Mutations in an antibody Fv modeled against thioredoxin

The target, thioredoxin from Eubacteriales (residues unprefixed): MKLSSKEQFDALLAGNKPVVVDFFATWCGPCKMFAPTFEAAAEKHDDIEFLKVDVDEFEDLAVSLGISYVPTIMLFKGGEKIDYFVGPKKEEDFEAFLKQAL

The starting Fv (heavy chain H: and light chain L:, each numbered sequentially): VH: QVQLQQSGAELARPGASVKLSCKASGYTFTLYIMSWVKQRTGQGLEWIGENAPLSDEIYHNEKFRGKATLTADKSSSTAYVQLSSLTSEDSAVYFCARSDLWGHIDYWGQGTLVTVSA VL: DVLMTQTPLSLPVSLGDQASISCRSSQSDPEIALFLLVEWYLQKPGQSPKLLIYKTSDRASGVPDRFSGSGSGTDFTLKISRVEAEDLGVYYCFQNWLFSYTFGGGTKLEIK

Predicted complex (target, then binder):
């Protein structure tokens, strides 16, 4: 789902599921390339919250999390960042990344 | 007004090292990325690499790995490139240039001439 | 590893002419090529490059609308509808795919 407010972000991180966040920009080529992989994984994993954050809409949030590049994918568990990567990944590599939170 | 003020010209001998600086003003230094670009006299532009001051991430054109070392000092809003083991092939103008999160370069410094001669 | 090939290397024109500059990426992965974007810069003698076009077709602030960019896949074009004296100089295309940034070799726009 696409983030609509900072409060929503905080509430999702405070929840009891891991959260994976795709920080993206709408005109970013690598972001567009990764989006299908992210969305397909979201359909497979009801035990993970999949969140998309437009960095142009949420600049302060992106800066507070140290986002210097898009796409950046961050994995949160228990409200804390446990890992991240920059740039598109293939499905197999993304599934391996997600397993860190399961 | 965004300004990128680069250090003065360098004259060096083969085998030496030089460190070039780029002082940024008119914007929040950590919100942008600093790229470095080489231009040999009468020739085209060549991307060297970049430093993201917010995250301390550094990325190089592989041709320049080991040749160019990129650093930044957040407290002085200054980016640096150190060129090592200089040869005549390193004689060029070196530009710093500000870019955003996706490599879009919008402002350039005035360039620093490096001359390597025996 | 990815090259940007510009043509022509030199483009002599008369003022008021239309000019067209081509840039081709050597990107061989068709999935990446589908999403490539390029930028265009103008460098006048003794000056730093100045951004003209980003996102393949968007004009930077203050750039006249006689400049237009287009293209997709591996083929990109900069057009100038009516060349003026201040347009003379060397034009560079730039591929800004994440961590694989490459300038074209340049095209000199000059009075014939």

Every complex described here is modeled, and every binding outcome is a prediction rather than a measurement.

1. Mutating L:Asn96 to Asp in CDR-L3 leaves predicted affinity about level with the starting design, which remains the incumbent. Neither side chain holds a lasting contact with the target. Elsewhere, H:Leu101 gains a backbone hydrogen bond to Val70, while L:Leu37 loses touch with Trp27.

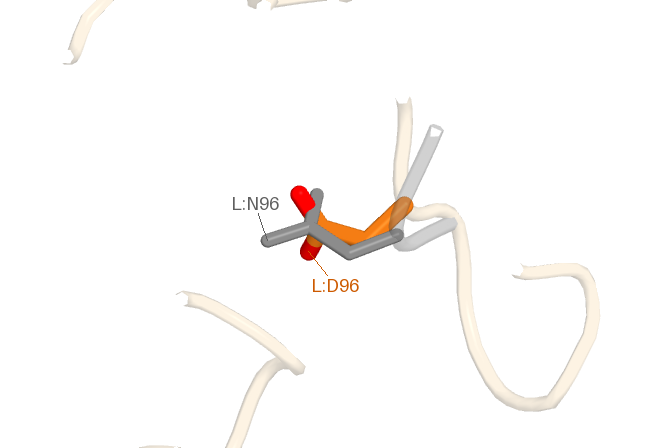
L:Asn96 to Asp, with no target residue near enough to draw; close-ups show old side chains in gray, new ones in orange and target residues in blue. Only one of the repeated predictions is pictured each time, with dashes for its possible hydrogen bonds; some don't hold up in repeat predictions, and the text doesn't count them.

2. With H:Leu31 to Ile in CDR-H1 and H:Tyr59 to Phe in CDR-H2, the design ranks about the same as the incumbent and is not kept. Position 31 still rests against the helical Val63, and position 59 against the loop residue Tyr69. Both substitutions conserve the nonpolar surface that these contacts probably need.

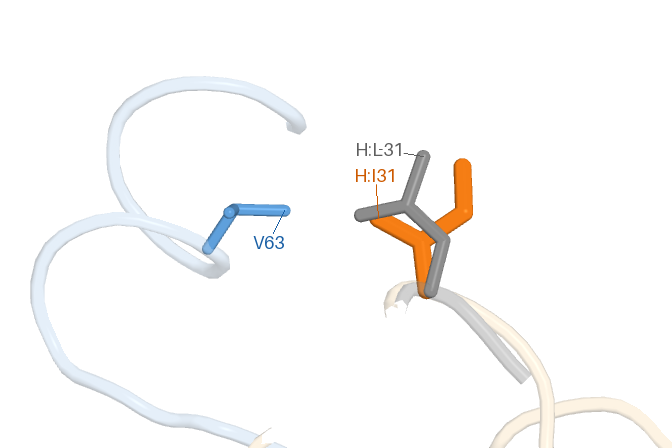
H:Leu31 to Ile beside Val63.

3. The combination of H:Ala52 to Phe in CDR-H2 and L:Phe35 to Leu in CDR-L1 is a far poorer predicted binder. In the incumbent, H:Ala52 lies against Tyr69 and L:Phe35 covers Gly29, Lys32 and Met33 on a helix. The variant cannot be placed reliably, so crowding at Tyr69 and reduced coverage of the helix are both only possible causes.

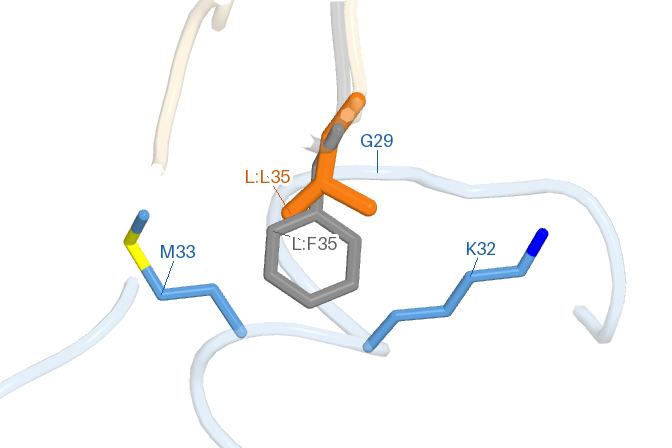
L:Phe35 to Leu with Gly29, Lys32 and Met33.

4. Pairing H:Ile33 to Phe in CDR-H1 with L:Lys55 to Met in CDR-L2 gives a design that ranks worse. The original residues meet Tyr69 and Trp27, respectively. One mutation adds bulk and the other removes a charge, but the variant's binding geometry is uncertain and their effects cannot be separated here.

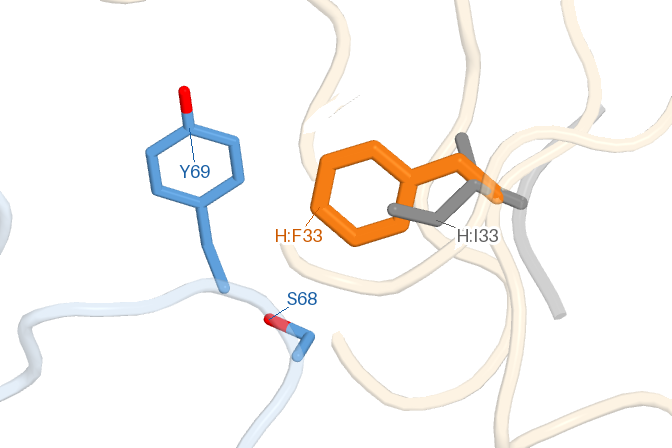
H:Ile33 to Phe near Ser68 and Tyr69.

5. On its own, H:Tyr59 to Phe makes no appreciable difference to predicted binding, and the incumbent stands. The ring still contacts Tyr69, which suggests that the hydroxyl of H:Tyr59 is dispensable.

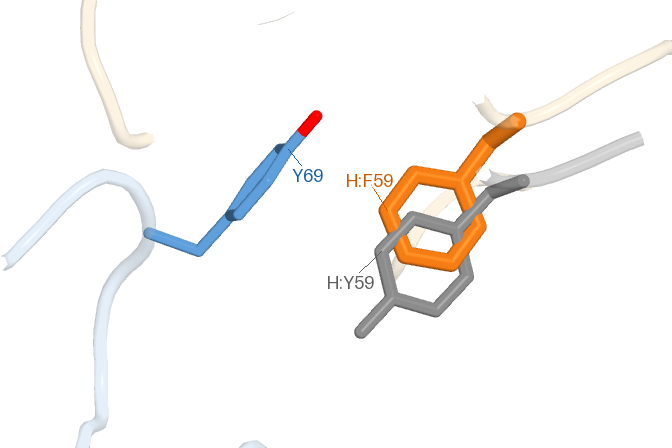
H:Tyr59 to Phe beside Tyr69.

6. Changing H:Glu57 to Tyr in CDR-H2 makes the Fv much less likely to bind, by the model. The glutamate lies against Tyr69, whereas the variant finds no dependable orientation on the target. A rigid ring may not fit where the flexible side chain does, or the negative charge may matter.

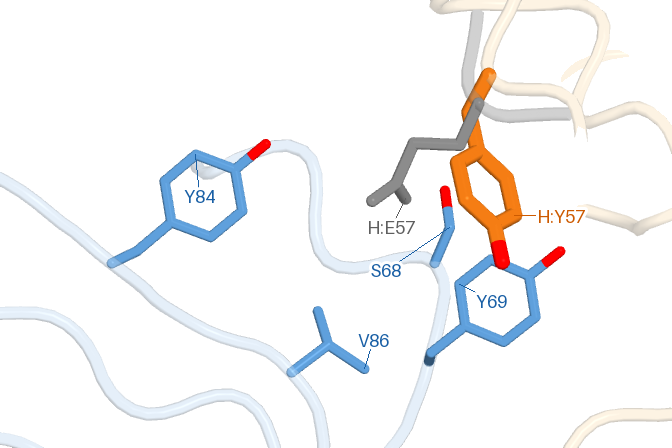
H:Glu57 to Tyr laid onto the earlier pose, with Ser68, Tyr69, Tyr84 and Val86.

7. After L:Tyr101 to Leu in CDR-L3, predicted affinity is essentially unchanged, and the mutation is not retained. The tyrosine only grazes Tyr69 and the leucine makes no persistent contact, so the position appears peripheral. The backbone hydrogen bond between H:Leu101 and Val70 appears again, without evident benefit.

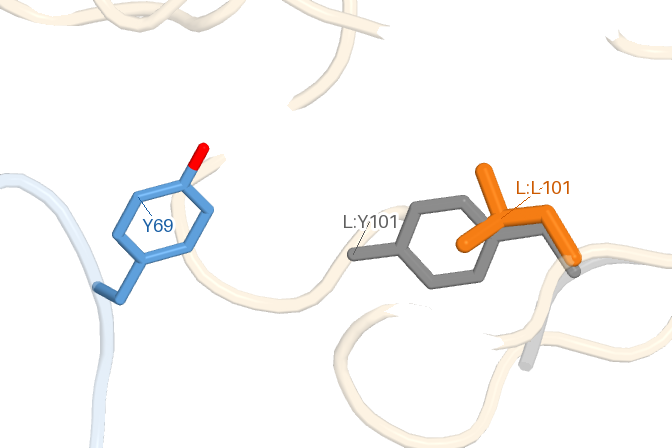
L:Tyr101 to Leu near Tyr69.

8. A design carrying H:Ser55 to Tyr in CDR-H2 and L:Leu98 to Val in CDR-L3 ranks far worse. H:Ser55 normally forms a hydrogen bond with Ser68, and L:Leu98 leans on Pro30. Tyrosine may be too long for the former role and valine too short for the latter, but no trustworthy complex emerges to distinguish these explanations.

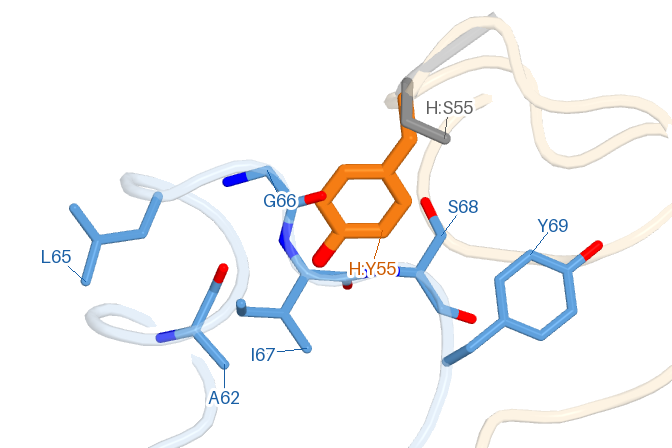
H:Ser55 to Tyr laid onto the earlier pose, with Ala62 and the stretch from Leu65 to Tyr69.

9. H:Leu54 to Arg in CDR-H2 yields a comparable predicted binder, which does not displace the incumbent. Arginine preserves the contacts with Val63 and Gly66, presumably through its aliphatic stem, and adds a hydrogen bond to the Ile67 backbone. L:Leu98 also reaches Val86. The cost of stripping water from a charged group may offset these gains.

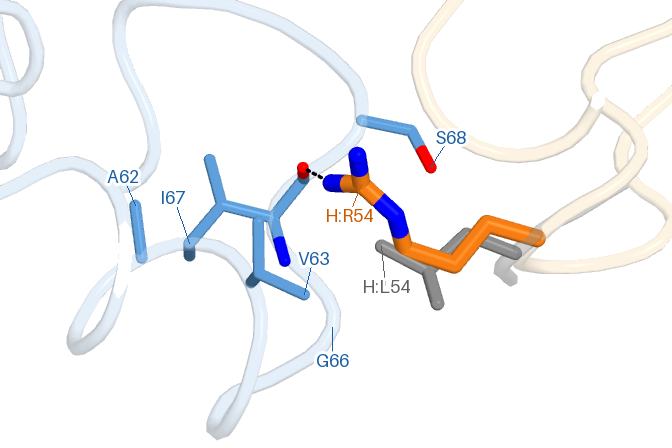
H:Leu54 to Arg with Ala62, Val63, Gly66, Ile67 and Ser68.

10. When L:Lys55 to Met is made alone, predicted affinity is far lower. The lysine lies against Trp27, and without it the model cannot settle on a binding mode. Methionine is similar in length but uncharged, so the positive charge probably matters, perhaps through attraction to the indole ring. This mutation could by itself account for the decline in design 4.

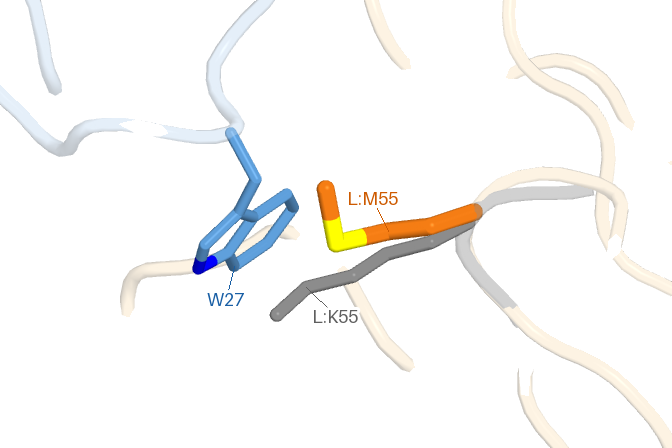
L:Lys55 to Met laid onto the earlier pose, beside Trp27.

11. Together, L:Leu98 to Phe and L:Phe99 to Tyr in CDR-L3 make a poorer predicted binder. L:Phe98 keeps Pro30 and extends to Val86, Gly87 and Pro88. However, L:Tyr99 gives up the contacts that phenylalanine makes with Tyr69 and Val86, and H:Leu101 also leaves Tyr69. The wider reach seems not to compensate, although either mutation could cause the rearrangement.

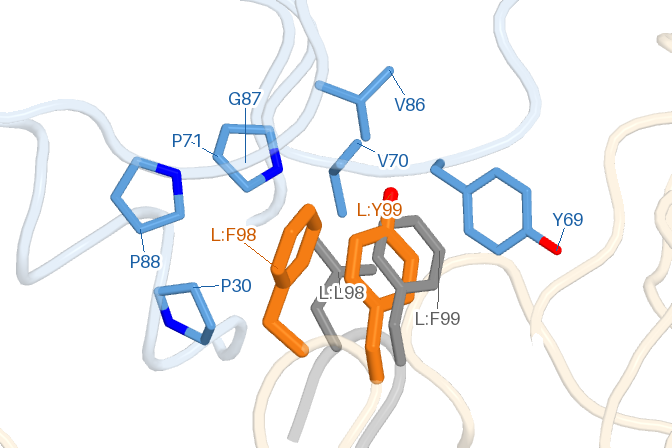
L:Leu98 to Phe and L:Phe99 to Tyr with Pro30, Tyr69 to Pro71 and Val86 to Pro88.

12. With H:Gly103 to His in CDR-H3, the design ranks better and becomes the incumbent. Glycine makes no stable contact, whereas histidine settles against Tyr69 as H:Leu101 loses its contact there. The imidazole may suit the aromatic ring better, and replacing glycine may also stiffen the loop.

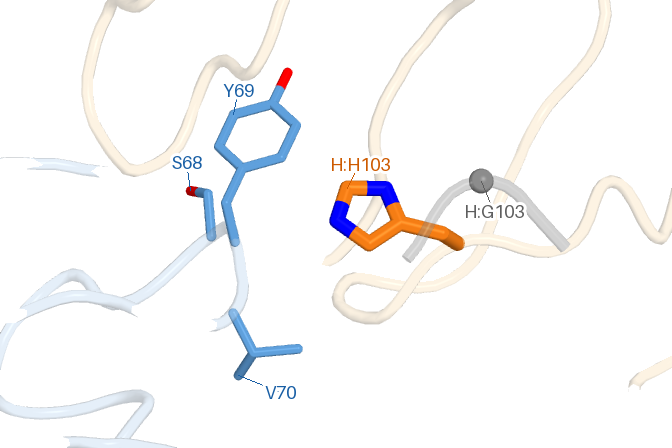
H:Gly103 to His with Ser68, Tyr69 and Val70.

13. Replacing L:Trp97 with Leu in CDR-L3 leaves the Fv much less likely to bind than the incumbent, by the model. Tryptophan spans Gly29, Pro30 and Met33, while leucine merely brushes Pro30. L:Glu31 also loses the contact it makes with Met33 in the incumbent. This helical patch appears to need a broad, flat side chain.

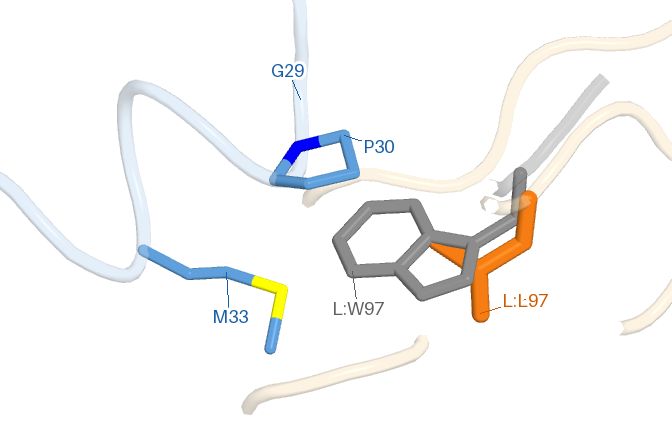
L:Trp97 to Leu with Gly29, Pro30 and Met33.

14. Reverting H:His103 to Gly while mutating L:Glu31 to Leu in CDR-L1 gives a far lower predicted affinity. Position 103 loses Tyr69, although H:Leu101 picks up Val70, and L:Leu31 meets Met33 just as glutamate does. Design 12 points to the reversion as the likelier cause, but the leucine may contribute.

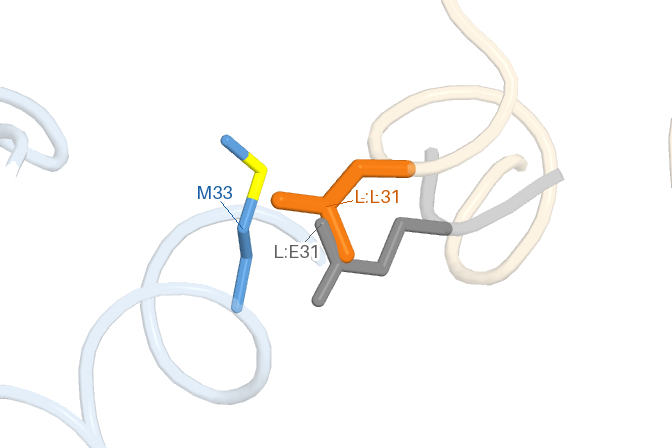
L:Glu31 to Leu beside Met33.

15. H:Asp100 to Arg in CDR-H3, combined with L:Ser100 to Thr in CDR-L3, produces a far better predicted binder and the new incumbent. Neither original residue engages the target steadily, nor does the threonine, and the arginine only skims Glu59. The larger change is at H:Trp102, which leaves Trp27, gains Ala62 and Ile67, and forms a hydrogen bond with Asp56. H:His103 meanwhile loses Tyr69. Reversing the charge near the acidic Asp56 and Glu59 plausibly allows the loop to reseat, but neither mutation is tested alone.

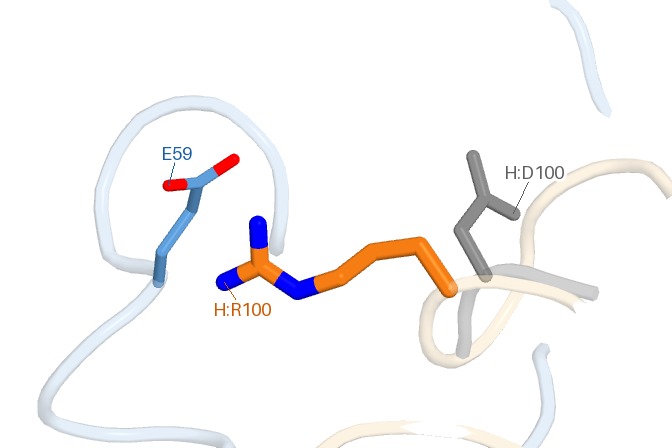
H:Asp100 to Arg near Glu59.

16. The design with H:Ile33 to Tyr and H:Trp102 to Tyr ranks far worse than the incumbent. H:Trp102 nestles among Val55, Glu59, Ala62 and Ile67 to Val70, with hydrogen bonds to Asp56 and, backbone to backbone, to Ser68. Its smaller replacement touches only Cys28 and Val70. H:Tyr33 keeps Tyr69 and bonds to the Ser68 backbone, H:Arg100 forms a salt bridge with Asp56, and H:His103 reaches Trp27. Against this, H:Glu50 loses its hydrogen bond and contact with Tyr69, and L:Glu31 leaves Met33. Loss of the indole is a likely cause, though added bulk at position 33 may share responsibility.

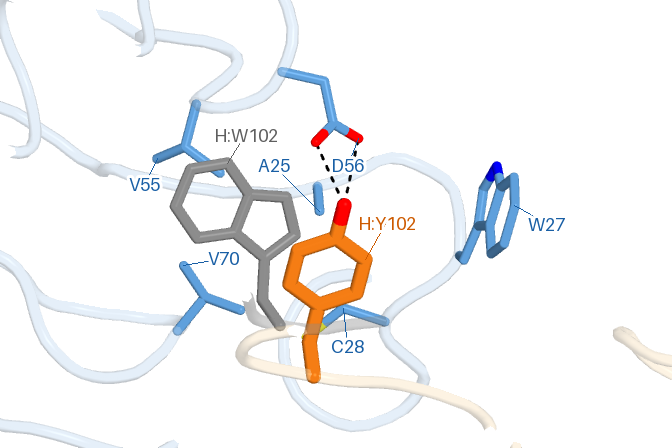
H:Trp102 to Tyr, with the old binder laid onto the new pose, among Ala25, Trp27, Cys28, Val55, Asp56 and Val70.

17. As a single mutation, L:Glu31 to Leu leaves predicted affinity about where it is, and the incumbent is retained. Both side chains contact Met33, so the charge seems unimportant. This supports attributing the decline in design 14 to the loss of H:His103, although the backgrounds differ.

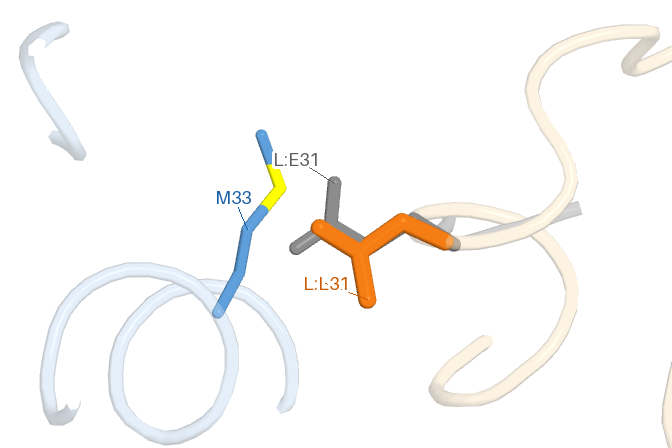
L:Glu31 to Leu next to Met33.

The best design overall is design 15, which carries H:Asp100 to Arg, H:Gly103 to His and L:Ser100 to Thr. It is a far better predicted binder than the starting Fv, and its interface is modeled with confidence.

Its sequence is: VH: QVQLQQSGAELARPGASVKLSCKASGYTFTLYIMSWVKQRTGQGLEWIGENAPLSDEIYHNEKFRGKATLTADKSSSTAYVQLSSLTSEDSAVYFCARSRLWHHIDYWGQGTLVTVSA VL: DVLMTQTPLSLPVSLGDQASISCRSSQSDPEIALFLLVEWYLQKPGQSPKLLIYKTSDRASGVPDRFSGSGSGTDFTLKISRVEAEDLGVYYCFQNWLFTYTFGGGTKLEIK

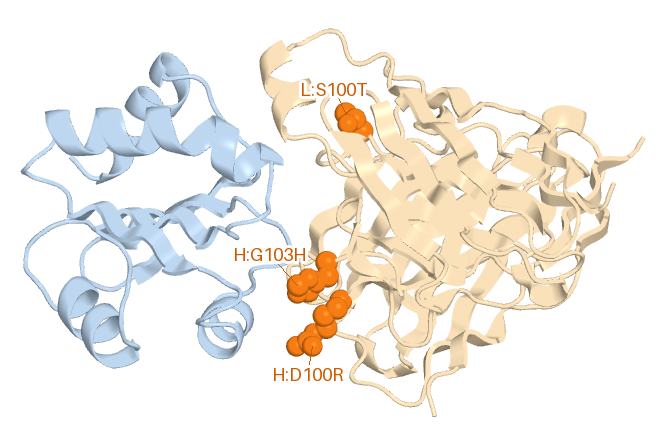
The final complex, with the target in pale blue, the binder in pale orange and side chains that differ from the start as orange spheres.

On this target, the predictions favor an Fv that surrounds Tyr69 and covers the helix from Gly29 to Met33. Tyr69 is enclosed by H:Ile33, H:Ala52, H:Glu57, an aromatic ring at H:59, L:Leu98 and L:Phe99, with H:Glu50 hydrogen bonding to it and H:Ser55 to neighboring Ser68. The helix suits broad aromatic side chains, clearly at L:Trp97 and possibly at L:Phe35, while Trp27 appears to want the charged L:Lys55. In CDR-H3, the favored arrangement places H:Trp102 between Asp56, Ala62 and Ile67, flanked by H:Arg100 and H:His103, with L:Thr100 an accompanying change of unknown value. Positions H:31, H:54, L:31, L:96 and L:101 tolerate the substitutions tried. The predictions argue against shrinking L:Trp97, neutralizing L:Lys55 or placing tyrosine at H:57. Less certainly, since the evidence comes from paired mutations, they discourage shrinking H:Trp102, altering L:Leu98 and L:Phe99, or putting large rings at H:33, H:52 and H:55.